# Side-chain swaps in a minibinder against a Cellulomonas Ig-like protein

The starting design is a 63-residue, three-helix minibinder that lies against strands and loops of an Ig-like domain-containing protein from an unclassified Cellulomonas.

Target sequence: MSVIMPVQVGGSAAGWTLVDFIELNAVTAAAAGGVATAQFAQLDTSELWLVDHAVVSCTSSTATSVRWYRDSVDPRRLLDGSNSGNFDVADWPQSLQVQPGASLLVQWSGASAGAIGTCTLQARRLRRL

Starting design: SLEELMRLLKMMWQIILQADEAEQDKLFPPYNRARRVLVRLMRAEERGGGRGGLRRLLRLLLQ

Structure prediction before any mutation:
């Protein structure tokens, strides 16, 4: 298994109840300087996402790569990546955790000007109490 | 073995974290292939009646 270092569900599953399975989509602004970034922000203070699977695509005419980050684009926040940003799939056997107030970012690099990245996530949605 | 693959993936991840983006792009293909093998092995263990297999894997990952 890849060592994805997500924030563990804090102190156990106690107090968190599975509500449903969700699919989330994010689309970037037009790429500039070779870069396009999409964000999934978890804004509900009573909710947590366990992200299990993602598909990425990009309309770039040039080859792209992707990186996944926790909260901000920062090498120390890197969660995963690929050398392909189009029709690539990520599976996380131990899910990526997005806690209240946190974000999951996906960034394409090497994108042609004006390219649009799209990411679809599949996650379990948990609620507290 | 499943534990050996997990150790390999942990080691590869540490190398990836220290590499620049160009080197990461070279390391992600083999890393992702190894992760796919891990997923297939985890699924096979679950089908093979290893009722504690997933729990063992979770224990290793949570350490």
């Amino acid at each position: 298994m890849s060592v994805i270092m997500p924030v563990q569900v804090g102190g156990s599953a106690a107090g968190w109840t599975l509500v449903d399975f969700i699919e989330l989509n994010a689309v970037t602004a037009a790429a500039a300087g070779g870069v396009a970034t999409a964000q999934f922000a978890q804004l509900d203070t009573s909710e947590l996402w366990l992200v299990d699977h993602a598909v990425v695509s990009c309309t770039s005419s040039t080859a792209t790569s992707v990186r996944w980050y926790r909260d901000s684009v920062d090498p120390r926040r890197l969660l995963d990546g690929s050398n392909s940003g189009n029709f690539d799939v990520a599976d996380w056997p131990q899910s990526l955790q997005v806690q209240p107030g946190a974000s999951l970012l996906v960034q394409w690099s090497g994108a042609s000007a004006g390219a649009i990245g799209t990411c679809t996530l599949q996650a379990r949605r948990l609620r507290r109490l | 073995s499943l534990e050996e693959l997990m150790r390999l993936l942990k080691m590869m991840w540490q190398i990836i974290l220290q590499a620049d983006e160009a080197e990461q792009d070279k390391l992600f293909p083999p890393y992702n292939r190894a992760r796919r093998v891990l997923v297939r092995l985890m699924r096979a263990e679950e089908r093979g009646g290893g009722r504690g297999g997933l729990r063992r894997l979770l224990r290793l990952l949570l350490q």

All structures and outcomes here are computed predictions, untested by experiment.

On binder helix 1, W13 covers target L78, L79 and D80, and L17 also meets target L78. On helix 2, E21, Q24, D25 and F28 surround target R67, while binder R35 and R36 form salt bridges with target D80 and D88, respectively.

## I16F

Binder I16, on helix 1, only grazes target L78. If I16F is tested, it should come out far behind the running best, the starting design. No reliable pose emerges, perhaps because the rigid ring crowds its neighbours.

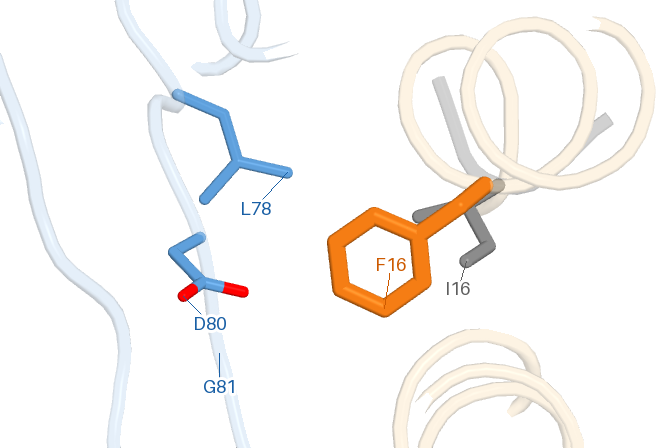
I16F overlaid on the earlier pose, with the old side chain gray, the new one orange, and target L78, D80 and G81 blue. Only one of the repeated predictions is pictured each time, with dashes for its possible hydrogen bonds; the text goes by what most predictions agree on, which may be fewer bonds.

## M6A + W13R

On binder helix 1, M6 has no steady partner, whereas W13 rests on target L78, L79 and D80. Predicted binding goes down sharply. The variant cannot be placed confidently. Losing the broad indole surface is the likelier cause, though the swaps are not separated.

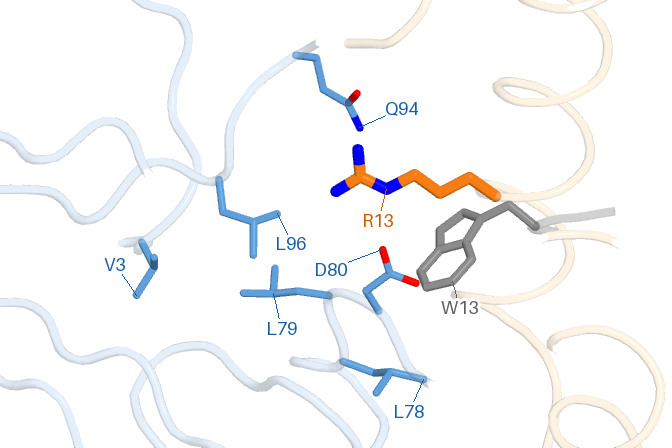
W13R beside target L78, L79 and D80.

## R35P

Binder R35, within helix 2, pairs with target D80. There is reason to expect that R35P makes binding much weaker. The pose becomes uncertain, plausibly because proline both removes the charge and interrupts the helix's backbone hydrogen bonds.

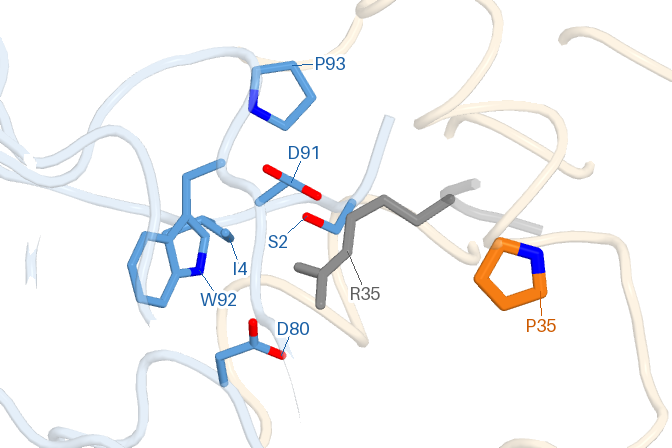
R35P overlaid on the earlier pose, near target D80, D91 and W92.

## M6F + Q24E

Binder M6 lacks a steady contact, while Q24 hydrogen-bonds to target R67. With both swaps, modelled binding appears greatly diminished. No dependable pose remains to explain why, although glutamate might seem a natural partner for arginine.

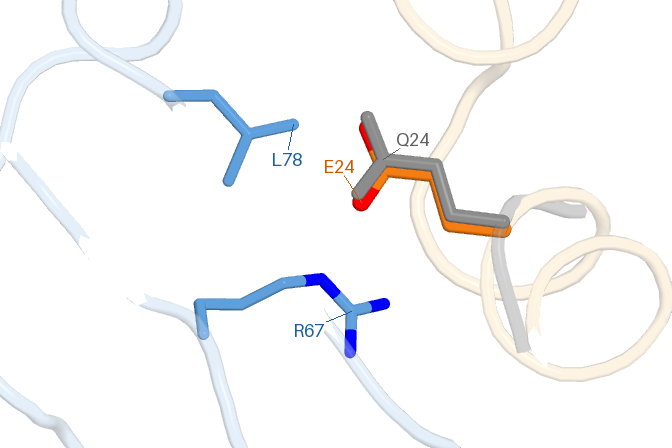
Q24E overlaid on the earlier pose, near target R67 and L78.

## M6F + Q24Y

The same swap at binder M6 now accompanies tyrosine in place of the amide that bonds to target R67. If tested, this pair should fall far behind the running best. Its placement is unresolved, and this trial alone cannot apportion the loss.

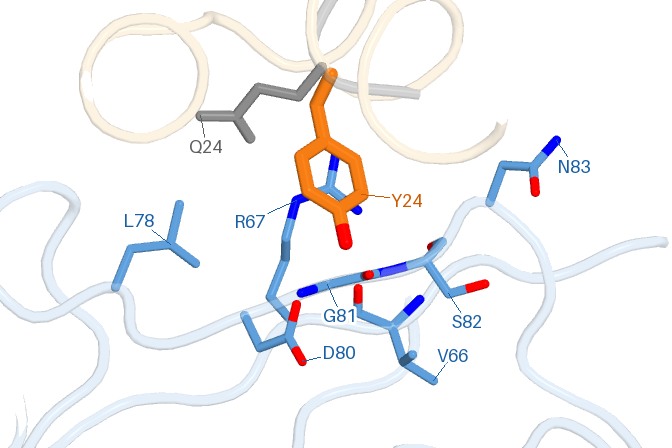
Q24Y from the paired swap, overlaid near target R67, G81 and S82.

## Q24Y

Here only binder Q24, the partner of target R67, changes. Predicted binding drops steeply, again without a trustworthy pose. Tyrosine therefore suffices for the loss without M6F, possibly because its ring cannot fit where the slender glutamine reaches.

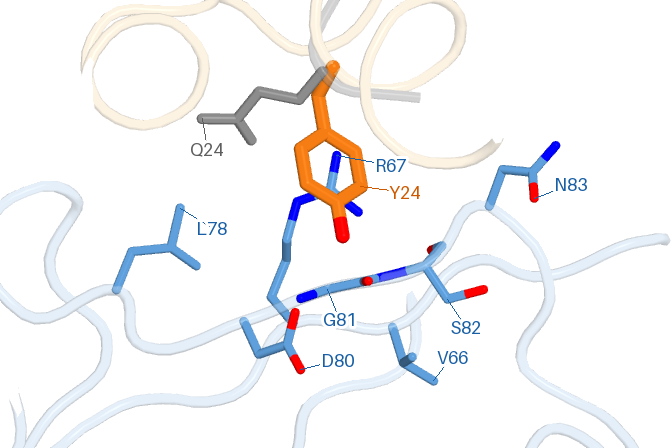
Q24Y overlaid on the earlier pose, near target R67, L78 and N83.

## K10R + R35L

Binder K10, on helix 1, has no lasting contact, while R35 bridges to target D80. These swaps are expected to make binding much weaker. No clear docking emerges. Since K10R conserves charge, the likelier cause is leucine's inability to pair with the aspartate.

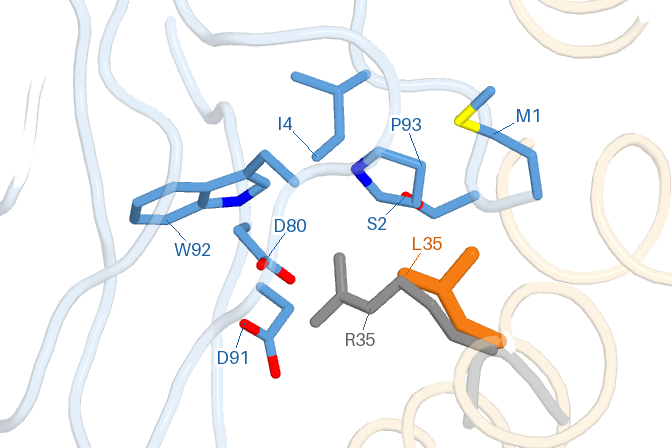
R35L overlaid on the earlier pose, near target D80, D91 and W92.

## L17F + Q24L

Binder L17 leans on target L78, and binder Q24 bonds to target R67. In the presence of both swaps, computed binding appears severely diminished, and the pose is unreliable. Leucine's side chain cannot hydrogen-bond, but added bulk at position 17 may also contribute.

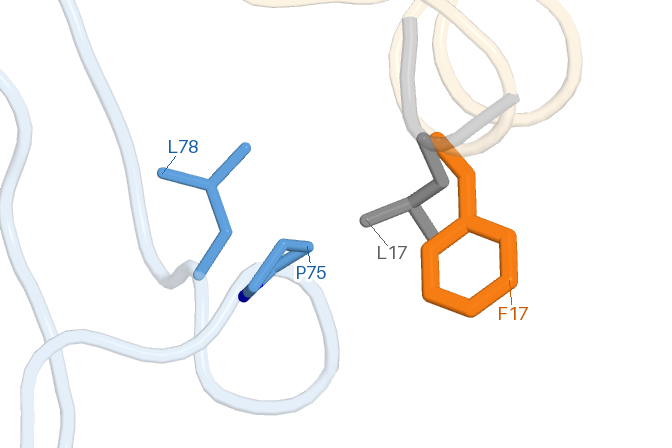
L17F overlaid on the earlier pose, near target P75 and L78.

## L9D + Y31M

Binder L9, on helix 1, has no steady partner, and Y31, on helix 2, brushes target D80. If tested, the pair should come out behind the running best. The loss is milder than the earlier ones, but no confident placement results, and such sparse contacts do not explain it.

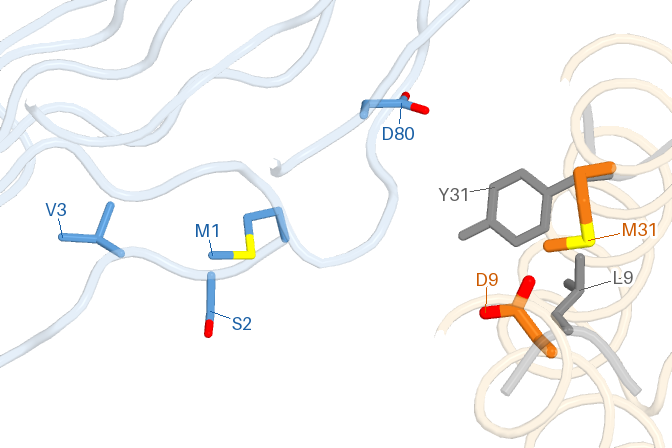
L9D and Y31M with target M1, S2, V3 and D80.

## R35K

Lysine replaces the binder arginine that pairs with target D80. Predicted binding goes up, and R35K is carried forward. The salt bridge survives as the pose shifts: binder E21 now rests against target R67, and binder D25 hydrogen-bonds to target S65, although binder F28 leaves target D80. Unlike proline or leucine, lysine keeps the charge, and its shorter reach may let the helix settle more favorably.

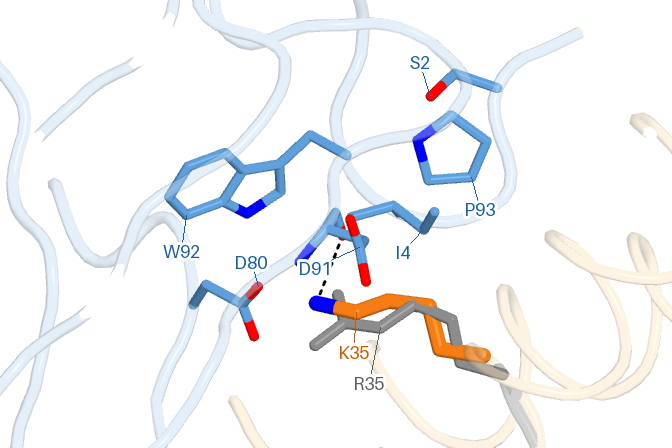
R35K beside target D80, D91 and W92.

## M6I + F28S

In the new running best, binder M6 touches target V3, and binder F28 lies across target R67, G81 and S82. There is reason to expect far weaker binding from these swaps. The complex is no longer well defined. Serine probably cannot replace the ring's surface, though M6I may share responsibility.

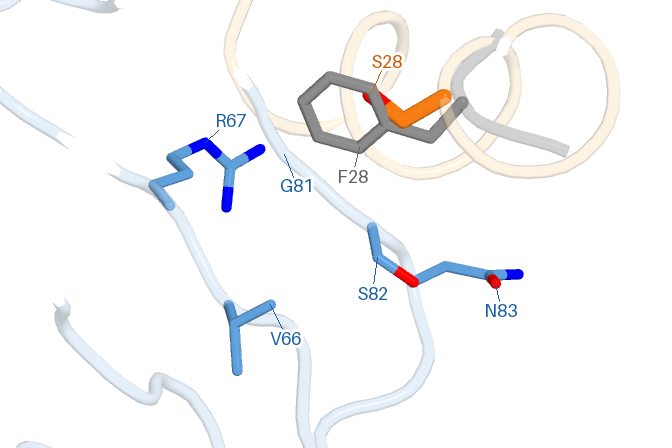
F28S overlaid on the earlier pose, near target R67, G81 and S82.

## W13R + E21W

Binder W13 covers target L78, L79 and D80, while binder E21 meets target R67 through packing and a backbone hydrogen bond. With these swaps, modelled binding appears greatly reduced. In a shifted pose, R13 merely skims target I4, L79 and D80, and W21 lies against target R67 and S109. Binder D25 loses its bond to target S65, and binder R59 nears the like-charged target R124. Both trials containing W13R suggest the indole matters, but neither isolates it.

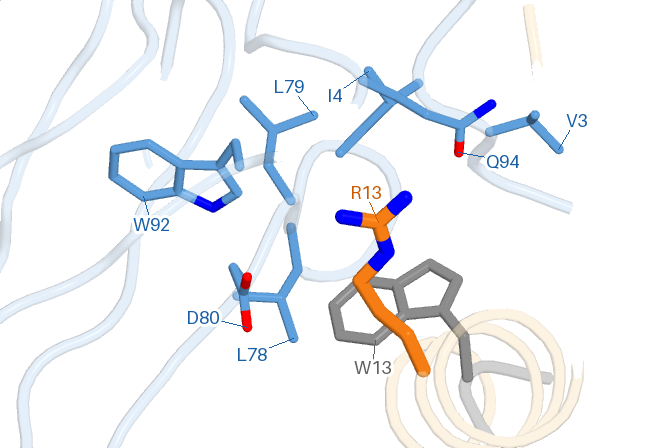
W13R beside target I4, L78, L79 and D80.

## L9I + L38M

Binder L9 now grazes target V3, while L38, on helix 2, lightly touches target V3, I4 and P93. If tested, this pair should come out ahead of the running best, and both swaps are carried forward. I9 has no steady contact, M38 settles onto target P93, and the adjusted pose lets binder Y31 hydrogen-bond to target D80. Flexible methionine may fit the proline ring better, though either swap could drive the gain.

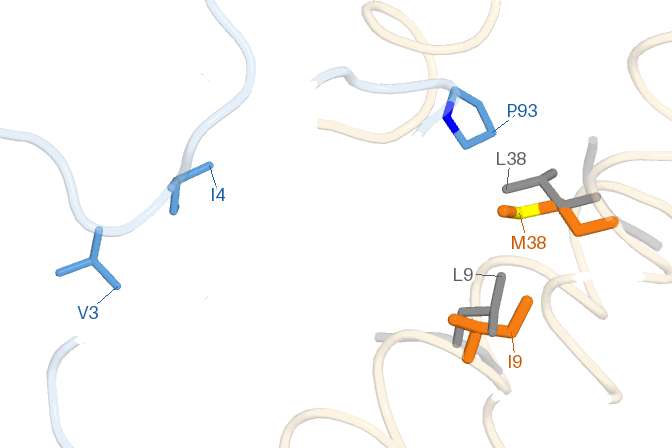
L38M and L9I with target V3, I4 and P93.

## F28Y + R55M

Binder F28 spans target R67, G81 and S82, while R55, on helix 3, lies against target D52 in a salt bridge. Predicted binding falls sharply. Y28 keeps only target G81, and M55 has no stable partner. As the pose moves, binder N32 reaches target S82, but binder E21 and Q24 lose their bonds to target R67. The added hydroxyl may unsettle that cluster, although R55M could contribute.

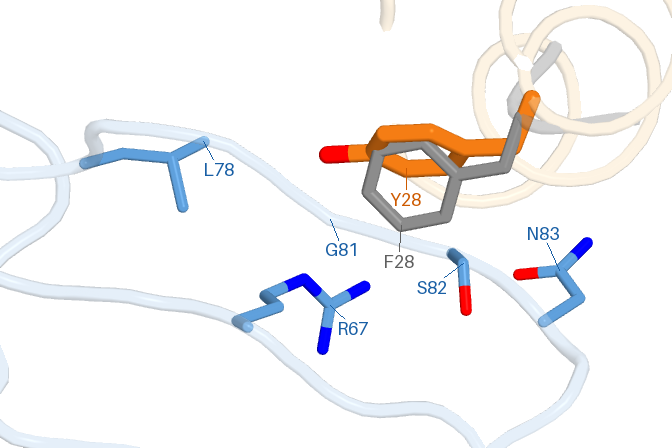
F28Y beside target R67, G81 and S82.

## R55Q + L61F

On binder helix 3, R55 pairs with target D52, and L61 has no regular contact. These swaps are expected to make binding neither appreciably stronger nor weaker, and neither is kept. In the shifted pose, Q55 disengages and F61 meets target M1. The salt bridge seems dispensable, unless the new contact compensates.

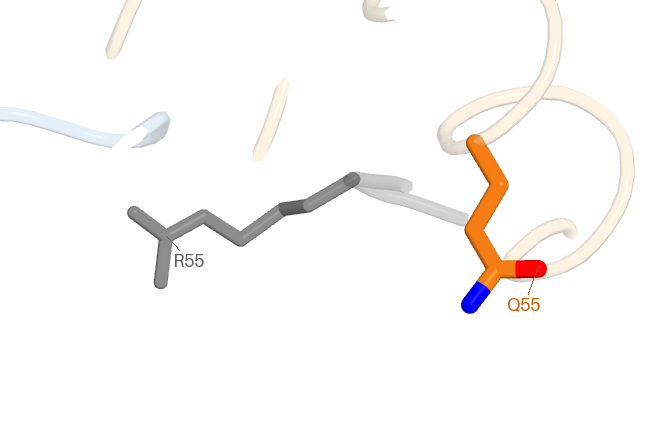
R55Q with the old binder overlaid on the new pose and no target residue close enough to draw.

## F28W + L62F

Binder F28 covers target R67, G81 and S82, and L62, on helix 3, touches target Q94. With both swaps, computed binding appears essentially unaffected, and the running best stands. W28 spreads over target D80, G81, S82 and N83, while F62 finds no steady partner. The pose shifts, bringing binder W13 onto target V3 and breaking binder Y31's bond to target D80. Gains and losses may roughly cancel.

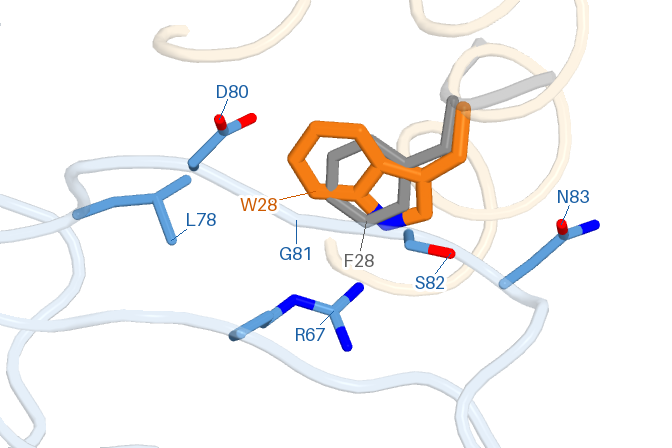
F28W beside target D80, G81, S82 and N83.

## F28L + M38I

Binder F28 rests on target R67, G81 and S82, and binder M38 on target P93. If tested, the pair should trail the running best by a wide margin. In an altered pose, L28 keeps target G81 and S82 but misses R67, and I38 loses target P93. Both replacements may lack the necessary reach, though their effects are not separated.

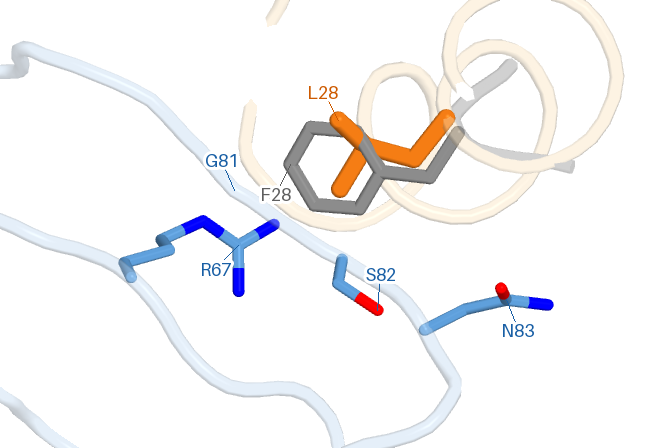
F28L beside target R67, G81 and S82.

## L9I + R35K + L38M

The overall best design carries these three swaps. It is predicted to bind far better than the start, through a confidently modelled interface.

Final design: SLEELMRLIKMMWQIILQADEAEQDKLFPPYNRAKRVMVRLMRAEERGGGRGGLRRLLRLLLQ

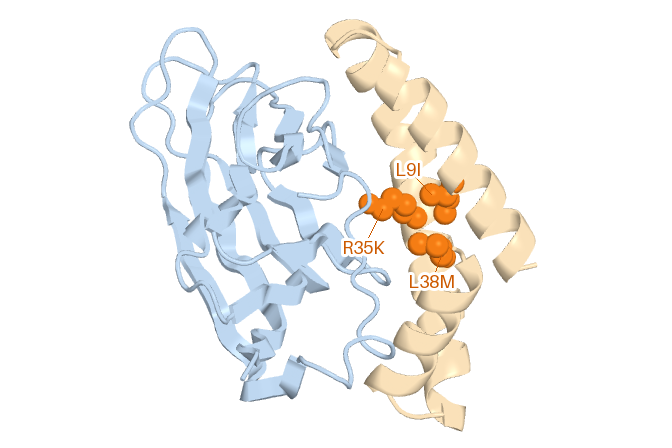
The final complex, with the target pale blue, the binder pale orange, and the L9I, R35K and L38M side chains as orange spheres.

The predictions favor broad hydrophobic cover around target L78, supplied by binder W13 and L17. Around target R67 they favor binder E21, Q24 and D25, with phenylalanine at position 28 extending over target G81 and S82; tryptophan there appears tolerable alongside L62F. Target D80 is best served by a positive charge at binder position 35, preferably lysine, with a hydrogen bond from binder Y31. Methionine at binder position 38, favored together with I9, joins M42 on target P93. Helix 3 contacts seem more negotiable.

The predictions argue directly against binder I16F, Q24Y and R35P. Paired swaps also caution, less conclusively, against arginine at 13, glutamate or leucine at 24, leucine at 35, and serine, leucine or tyrosine at 28.